Designing a nanobody against a Legionella Aha1-like protein

Target sequence: MSTISHDRIINASCATVFKALTTAQGLRSWFTRQIQGSGQLGTDWILSFEDHPSFDWKIVSIDNEKSVIWKCIEGPGHSQGTEARFQLKASSNSQCTLTISHQGWNKDDPKFARCVDIWRTLMQHLQVYCETGIASPVYH

Starting nanobody (VHH) sequence: QVQLVESGGALVQPGGSLRLSCAASGFSISNAAARWYRQAPGKEREWVAGMMGEIAFKSYEDSVKGRFTISRDDARNTVYLQMNSLKPEDTAVYYCNVFVDGRYWGQGTQVTVSS

The target is an Activator of Hsp90 ATPase homologue 1/2-like C-terminal domain-containing protein from Legionella. The site comprises its strand residues Q34, I35, Q36, D44, I46, S48, D56, K58, I73 and E74, and the loop from F49 to S54. Residues are numbered sequentially along each chain, not by an antibody scheme. Every structure and change in binding here is computed rather than measured. Each candidate makes substitutions in the parent sequence, the best nanobody so far, and is compared with it.

1. Q: What does G53L+E54I+R103Y, in CDR2 and CDR3, do to the starting nanobody? A: Computed binding goes down sharply. In the parent, binder G53 and E54 hydrogen-bond to target Q36 through backbone, E54 pairs with target R28, and R103 forms salt bridges with target D44 and D56. Hydrophobic replacements cannot keep those charge pairs, but the candidate has no reliable placement, so the cause is uncertain.

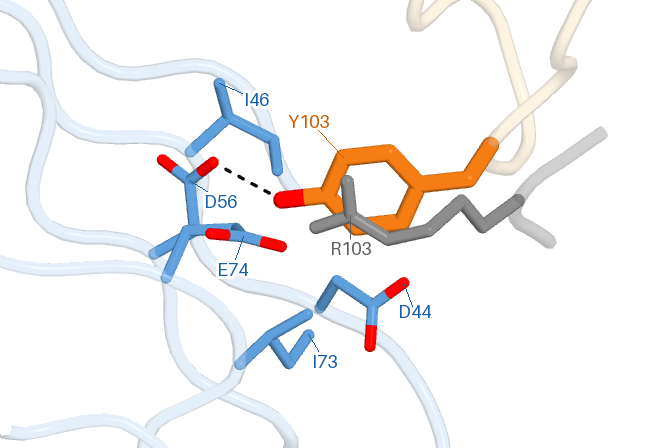
R103Y near target D44, D56 and E74, with the old side chain gray, the new one orange and target residues blue. The close-ups each come from a single predicted structure, whose polar contacts are dashed; the text follows the consensus of the predictions, so the two can differ.

2. Q: How does A33P+M52L+R103Y, with a substitution in each CDR, compare? A: It is predicted to stabilize the complex greatly and becomes the parent sequence. Binder P33 rests against target Q36 and I46, which alanine only grazed. L52 lies on target Q34, I46 and S48, whereas methionine met I35 and Q36. Y103 gives up arginine's salt bridges, hydrogen-bonding to target D56 and covering I73 and E74. Binder framework W47 also gains contact with target D51, H52 and P53. Closer nonpolar fit seems to outweigh the lost charge pairs, though no substitution can be credited alone.

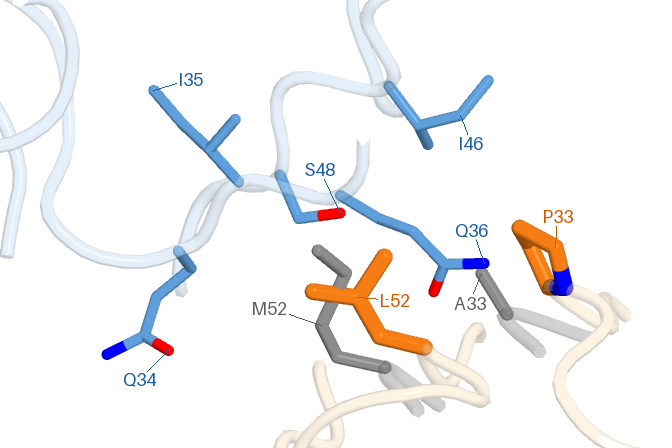
M52L and A33P beside target Q34, Q36, I46 and S48.

3. Q: What follows from N31Q+I55S+F57R, in CDR1 and CDR2? A: The set is expected to hurt badly. Binder N31 has a backbone hydrogen bond to target Q36, I55 leans on target Q34, and F57 spreads across target Q34, S48, F49 and E50. Polar replacements for the last two may remove useful nonpolar cover, but no dependable complex emerges to show it.

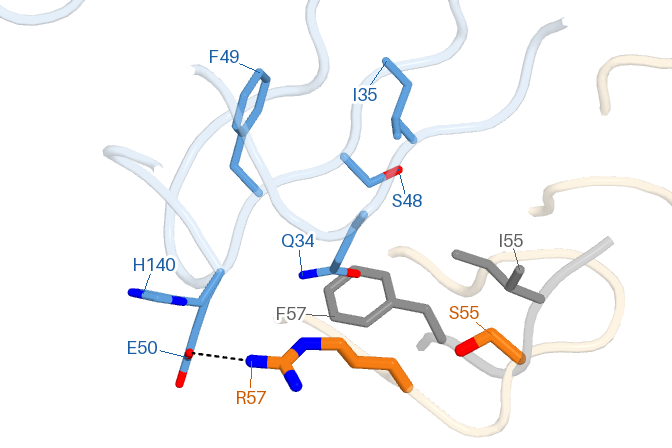
F57R and I55S beside target Q34, S48, F49 and E50.

4. Q: What is the effect of N31G+L52N+I55T in the same two loops? A: Computed binding falls steeply. Binder G31 keeps the backbone bond to target Q36. However, N52 only brushes target Q34, Q36 and S48, T55 hardly reaches Q34, and binder E54 loses its backbone bond to Q36. The polar side chains appear to fill this surface less well than leucine and isoleucine.

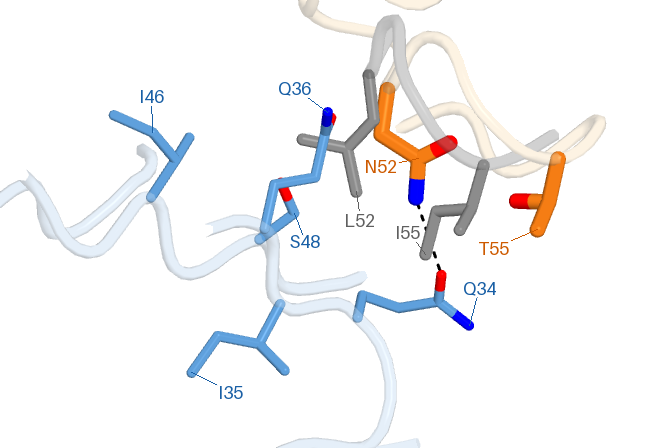
L52N and I55T near target Q34, Q36, I46 and S48.

5. Q: How does L52M+E54R+F99V, in CDR2 and CDR3, fare? A: It is predicted to destabilize the complex. Binder M52 contacts target I35, Q36, I46 and S48 but leaves Q34. R54 keeps glutamate's contacts with target Q36, while binder G53 loses its bond there. V99 just skims target D44 and I46, where phenylalanine covered both and I73. Several contacts change together, so the cost cannot be assigned.

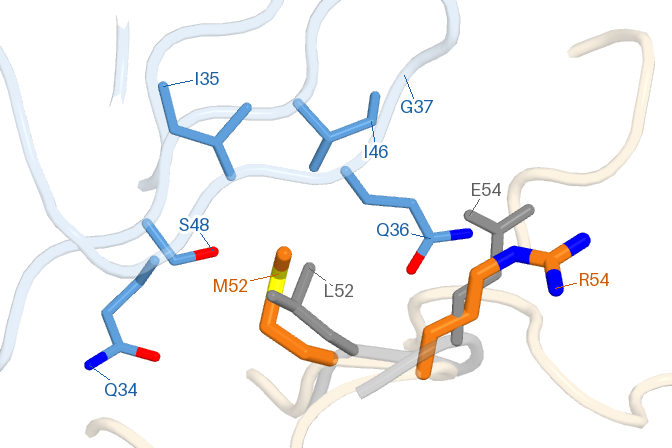
L52M and E54R near target Q34, I35, Q36 and I46.

6. Q: What happens with R35T+G53Y+Y103H, spread over the CDRs? A: A large drop in binding is computed. Binder R35 hydrogen-bonds to target S54 and pairs with target D56, which short, neutral threonine is unlikely to replicate. Tyrosine adds bulk where binder G53 meets target Q36, and histidine offers less surface than Y103 to target I73 and E74. These remain possibilities, since the candidate cannot be placed with confidence.

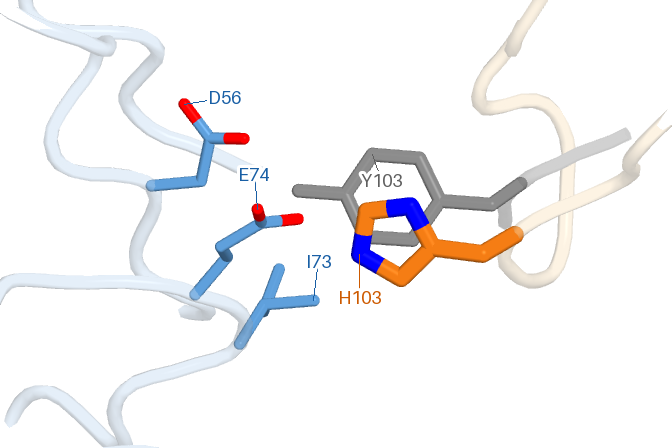
Y103H, laid onto the earlier design's pose, near target D56, I73 and E74.

7. Q: What about S59R+F99L, in CDR2 and CDR3? A: This pair is expected to hurt greatly. Binder S59 hydrogen-bonds to the backbone of target F49 and touches E50, while F99 covers target D44, I46 and I73. Arginine might seem a partner for E50, yet could be too long for a spot serine fits. No trustworthy arrangement is found to test that idea.

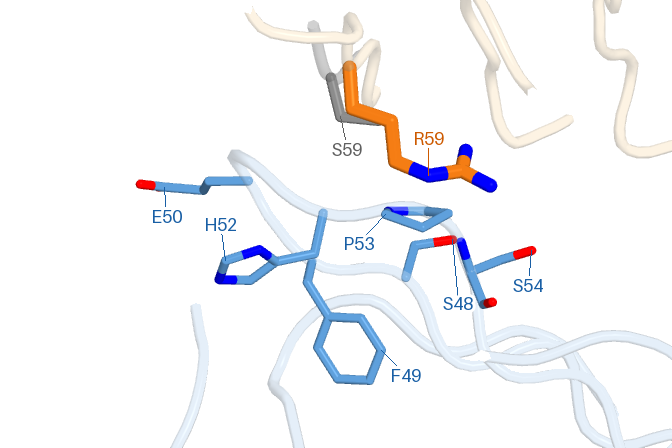
S59R near target S48, F49, E50 and H52.

8. Q: Where does L52D+E54D+Y103W, also in CDR2 and CDR3, lead? A: It is predicted to destabilize the complex severely. Aspartate puts a charge where binder L52 meets target I46, a plausible penalty. The other substitutions shorten the side chain against target Q36 and remove the hydroxyl near target D56. The binding geometry is too uncertain to separate these effects.

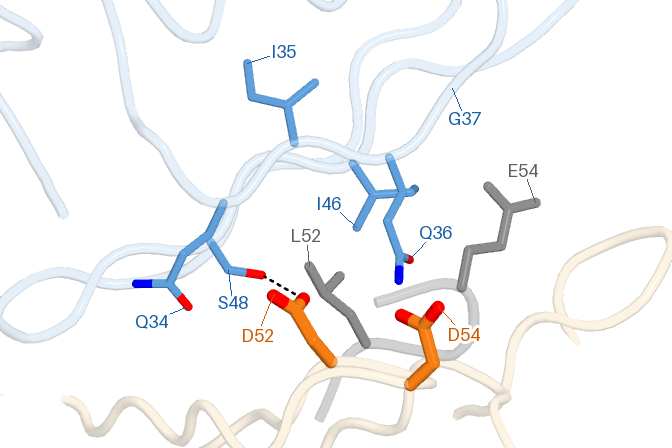
L52D and E54D near target Q34, Q36, I46 and S48.

9. Q: What does N31L+P33N+L52W do in CDR1 and CDR2? A: Computed binding goes far down, and no convincing complex forms. Leucine could in principle keep binder N31's backbone bond to target Q36. Binder P33 and L52, however, both sit against target I46, so making one polar and the other much bulkier may spoil their shared fit.

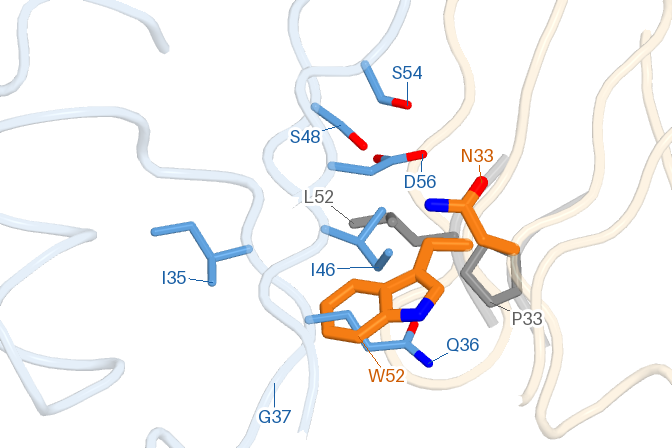
L52W and P33N, laid onto the earlier design's pose, near target Q36, I46 and S48.

10. Q: How does L52F+I55L+F57L, all within CDR2, compare? A: The combination is expected to hurt considerably. Binder F52 meets target Q34, S48 and F49 but leaves I46. L55 loses its hold on target Q34, and L57 retains only Q34 from phenylalanine's broad footprint. Binder G53 and E54 also lose their backbone bonds to target Q36. All the replacements are hydrophobic, which suggests that shape matters too.

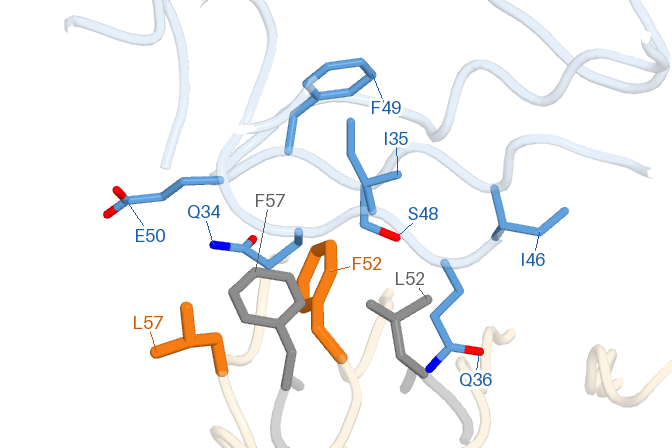
L52F and F57L near target Q34, I46, S48 and F49.

11. Q: What comes of N31G+V100D, in CDR1 and CDR3? A: Computed binding goes up, and this candidate becomes the parent sequence. Binder G31 keeps asparagine's backbone bond to target Q36, while neither valine nor aspartate at binder position 100 makes lasting contact with the target. The contacts do not explain the gain.

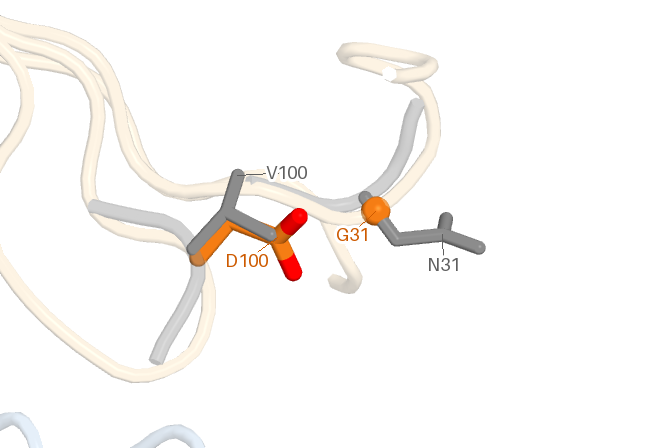
N31G and V100D, with no target residue close enough to be drawn.

12. Q: What does S28T+F99V+G102N change in those loops? A: Predicted binding stays about the same, and the parent is kept. Binder positions 28 and 102 remain off the interface. V99 only grazes target D44 and I46 and loses I73, while binder Y103 trades close contact with target E74 for D56. Binder D101 no longer lies near the like-charged target D44, which may compensate. The ring of F99 seems dispensable in this combination.

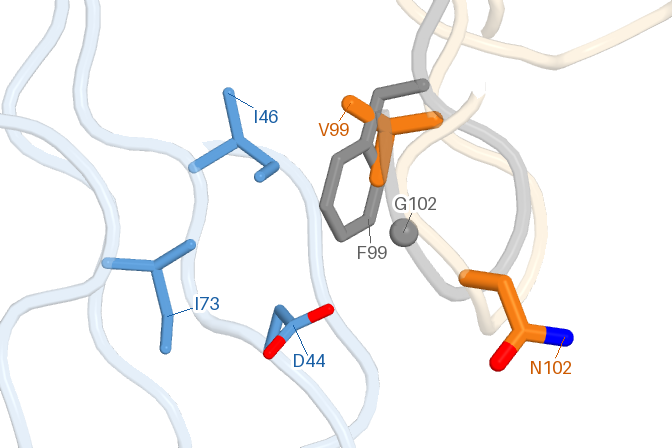
F99V and G102N near target D44, I46 and I73.

13. Q: How does I29V+D101E, again in CDR1 and CDR3, fare? A: It is expected to hurt. Binder position 29 stays clear of the target with either residue. E101 escapes aspartate's closeness to target D44, and binder L52 gains contact with target I35. Both look favorable, so the contacts leave the loss unexplained.

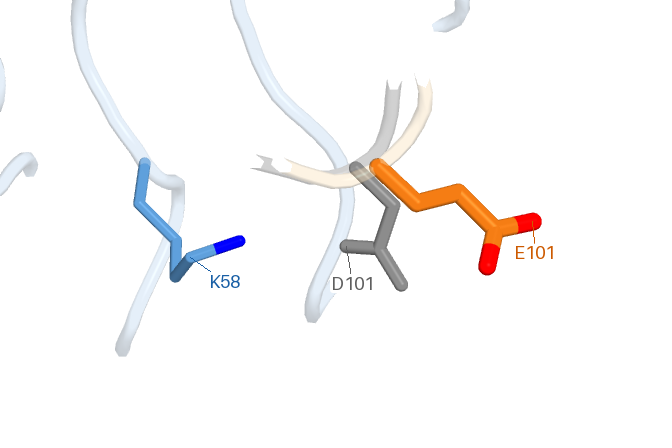
D101E near target K58.

14. Q: What is the result of A56G+F99V+D101E, in CDR2 and CDR3? A: Strong destabilization is predicted. Binder G56, like alanine, makes no lasting target contact, E101 avoids target D44, and V99 again gives thin cover to target D44 and I46. Binder I55 leaves target Q34, and Y103 leaves target E74. Candidate 12 shares these losses without a net cost, pointing toward A56G or D101E, perhaps through loop shape.

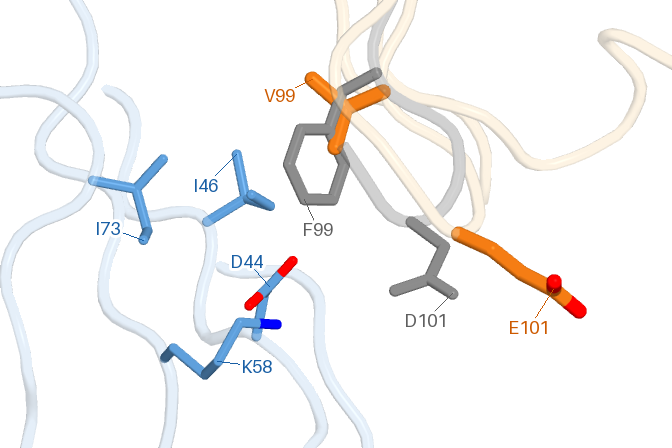
F99V and D101E near target D44, I46, K58 and I73.

15. Q: What follows from G31D+I55F+S59N, in CDR1 and CDR2? A: Computed binding drops markedly. Binder D31 keeps the backbone bond to target Q36, but F55 loses isoleucine's contact with target Q34. N59 hydrogen-bonds to target Q34 instead of the F49 backbone, while touching F49 and E50. Binder G53 and E54 lose their bonds to target Q36 as L52 gains one, suggesting an unfavorable shift of CDR2.

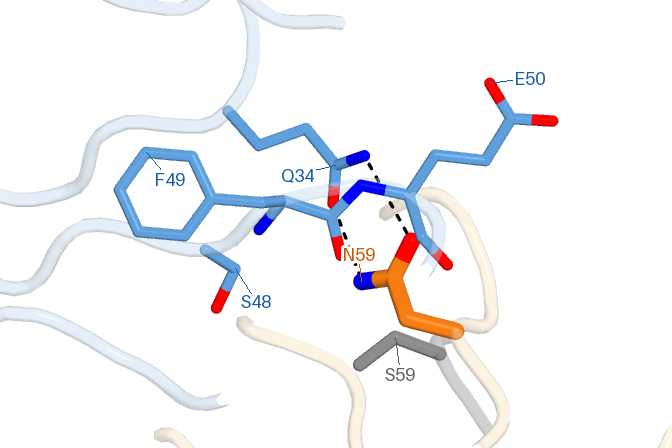
S59N near target Q34, S48, F49 and E50.

16. Q: What does L52Y+D101E, in CDR2 and CDR3, do? A: It is expected to hurt substantially. Binder Y52 keeps target I46 and S48 but exchanges Q34 for target S54, and E101 again avoids target D44. Binder S59 gains bonds to the target loop's backbone, yet E54 lets go of target Q36 and I55 of target Q34. The ring may displace CDR2, although D101E could share the cost.

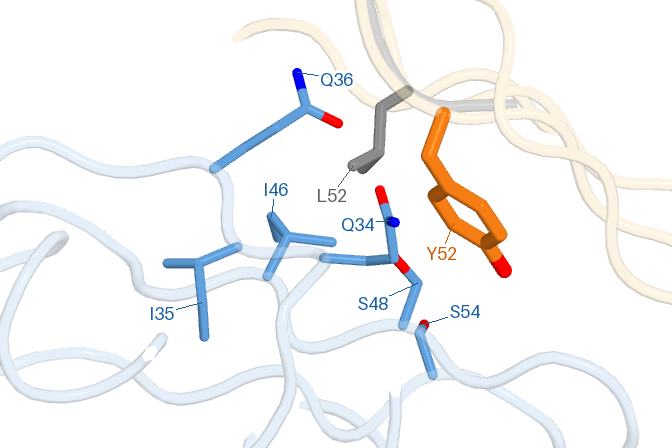
L52Y near target Q34, I46, S48 and S54.

The best design is candidate 11, which carries N31G+A33P+M52L+V100D+R103Y. Its predicted binding is far better than the starting nanobody's, and its modelled interface is moderately confident.

Final sequence: QVQLVESGGALVQPGGSLRLSCAASGFSISGAPARWYRQAPGKEREWVAGMLGEIAFKSYEDSVKGRFTISRDDARNTVYLQMNSLKPEDTAVYYCNVFDDGYYWGQGTQVTVSS

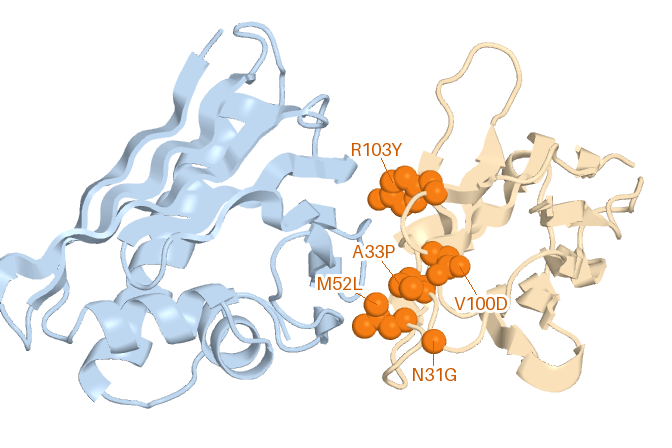
The final complex, with the target pale blue, the binder pale orange and side chains that differ from the start as orange spheres.

What does this target want from a binder? The predictions favor backbone hydrogen bonds to target Q36 from binder positions 31, 53 and 54, with glycine retained at 53. They favor compact nonpolar side chains, binder P33 and L52, over target I46, with I55 against target Q34 and the ring of F57 across target Q34, S48 and F49. Binder W47, S59 and Y60 hold the target loop, R35 supplies a positive charge for target D56, and Y103 offers a hydrogen bond to D56 and a ring for I73 and E74. Binder F99 covers target D44, I46 and I73, though valine is tolerated there in one combination.

The predictions argue against polar, charged or aromatic residues at binder position 52, and against disturbing CDR2's hold on target Q36. Candidates that replace binder I55, F57 or S59, or include D101E, also have lower computed binding. Because substitutions always come in groups, these preferences are inferences about individual positions.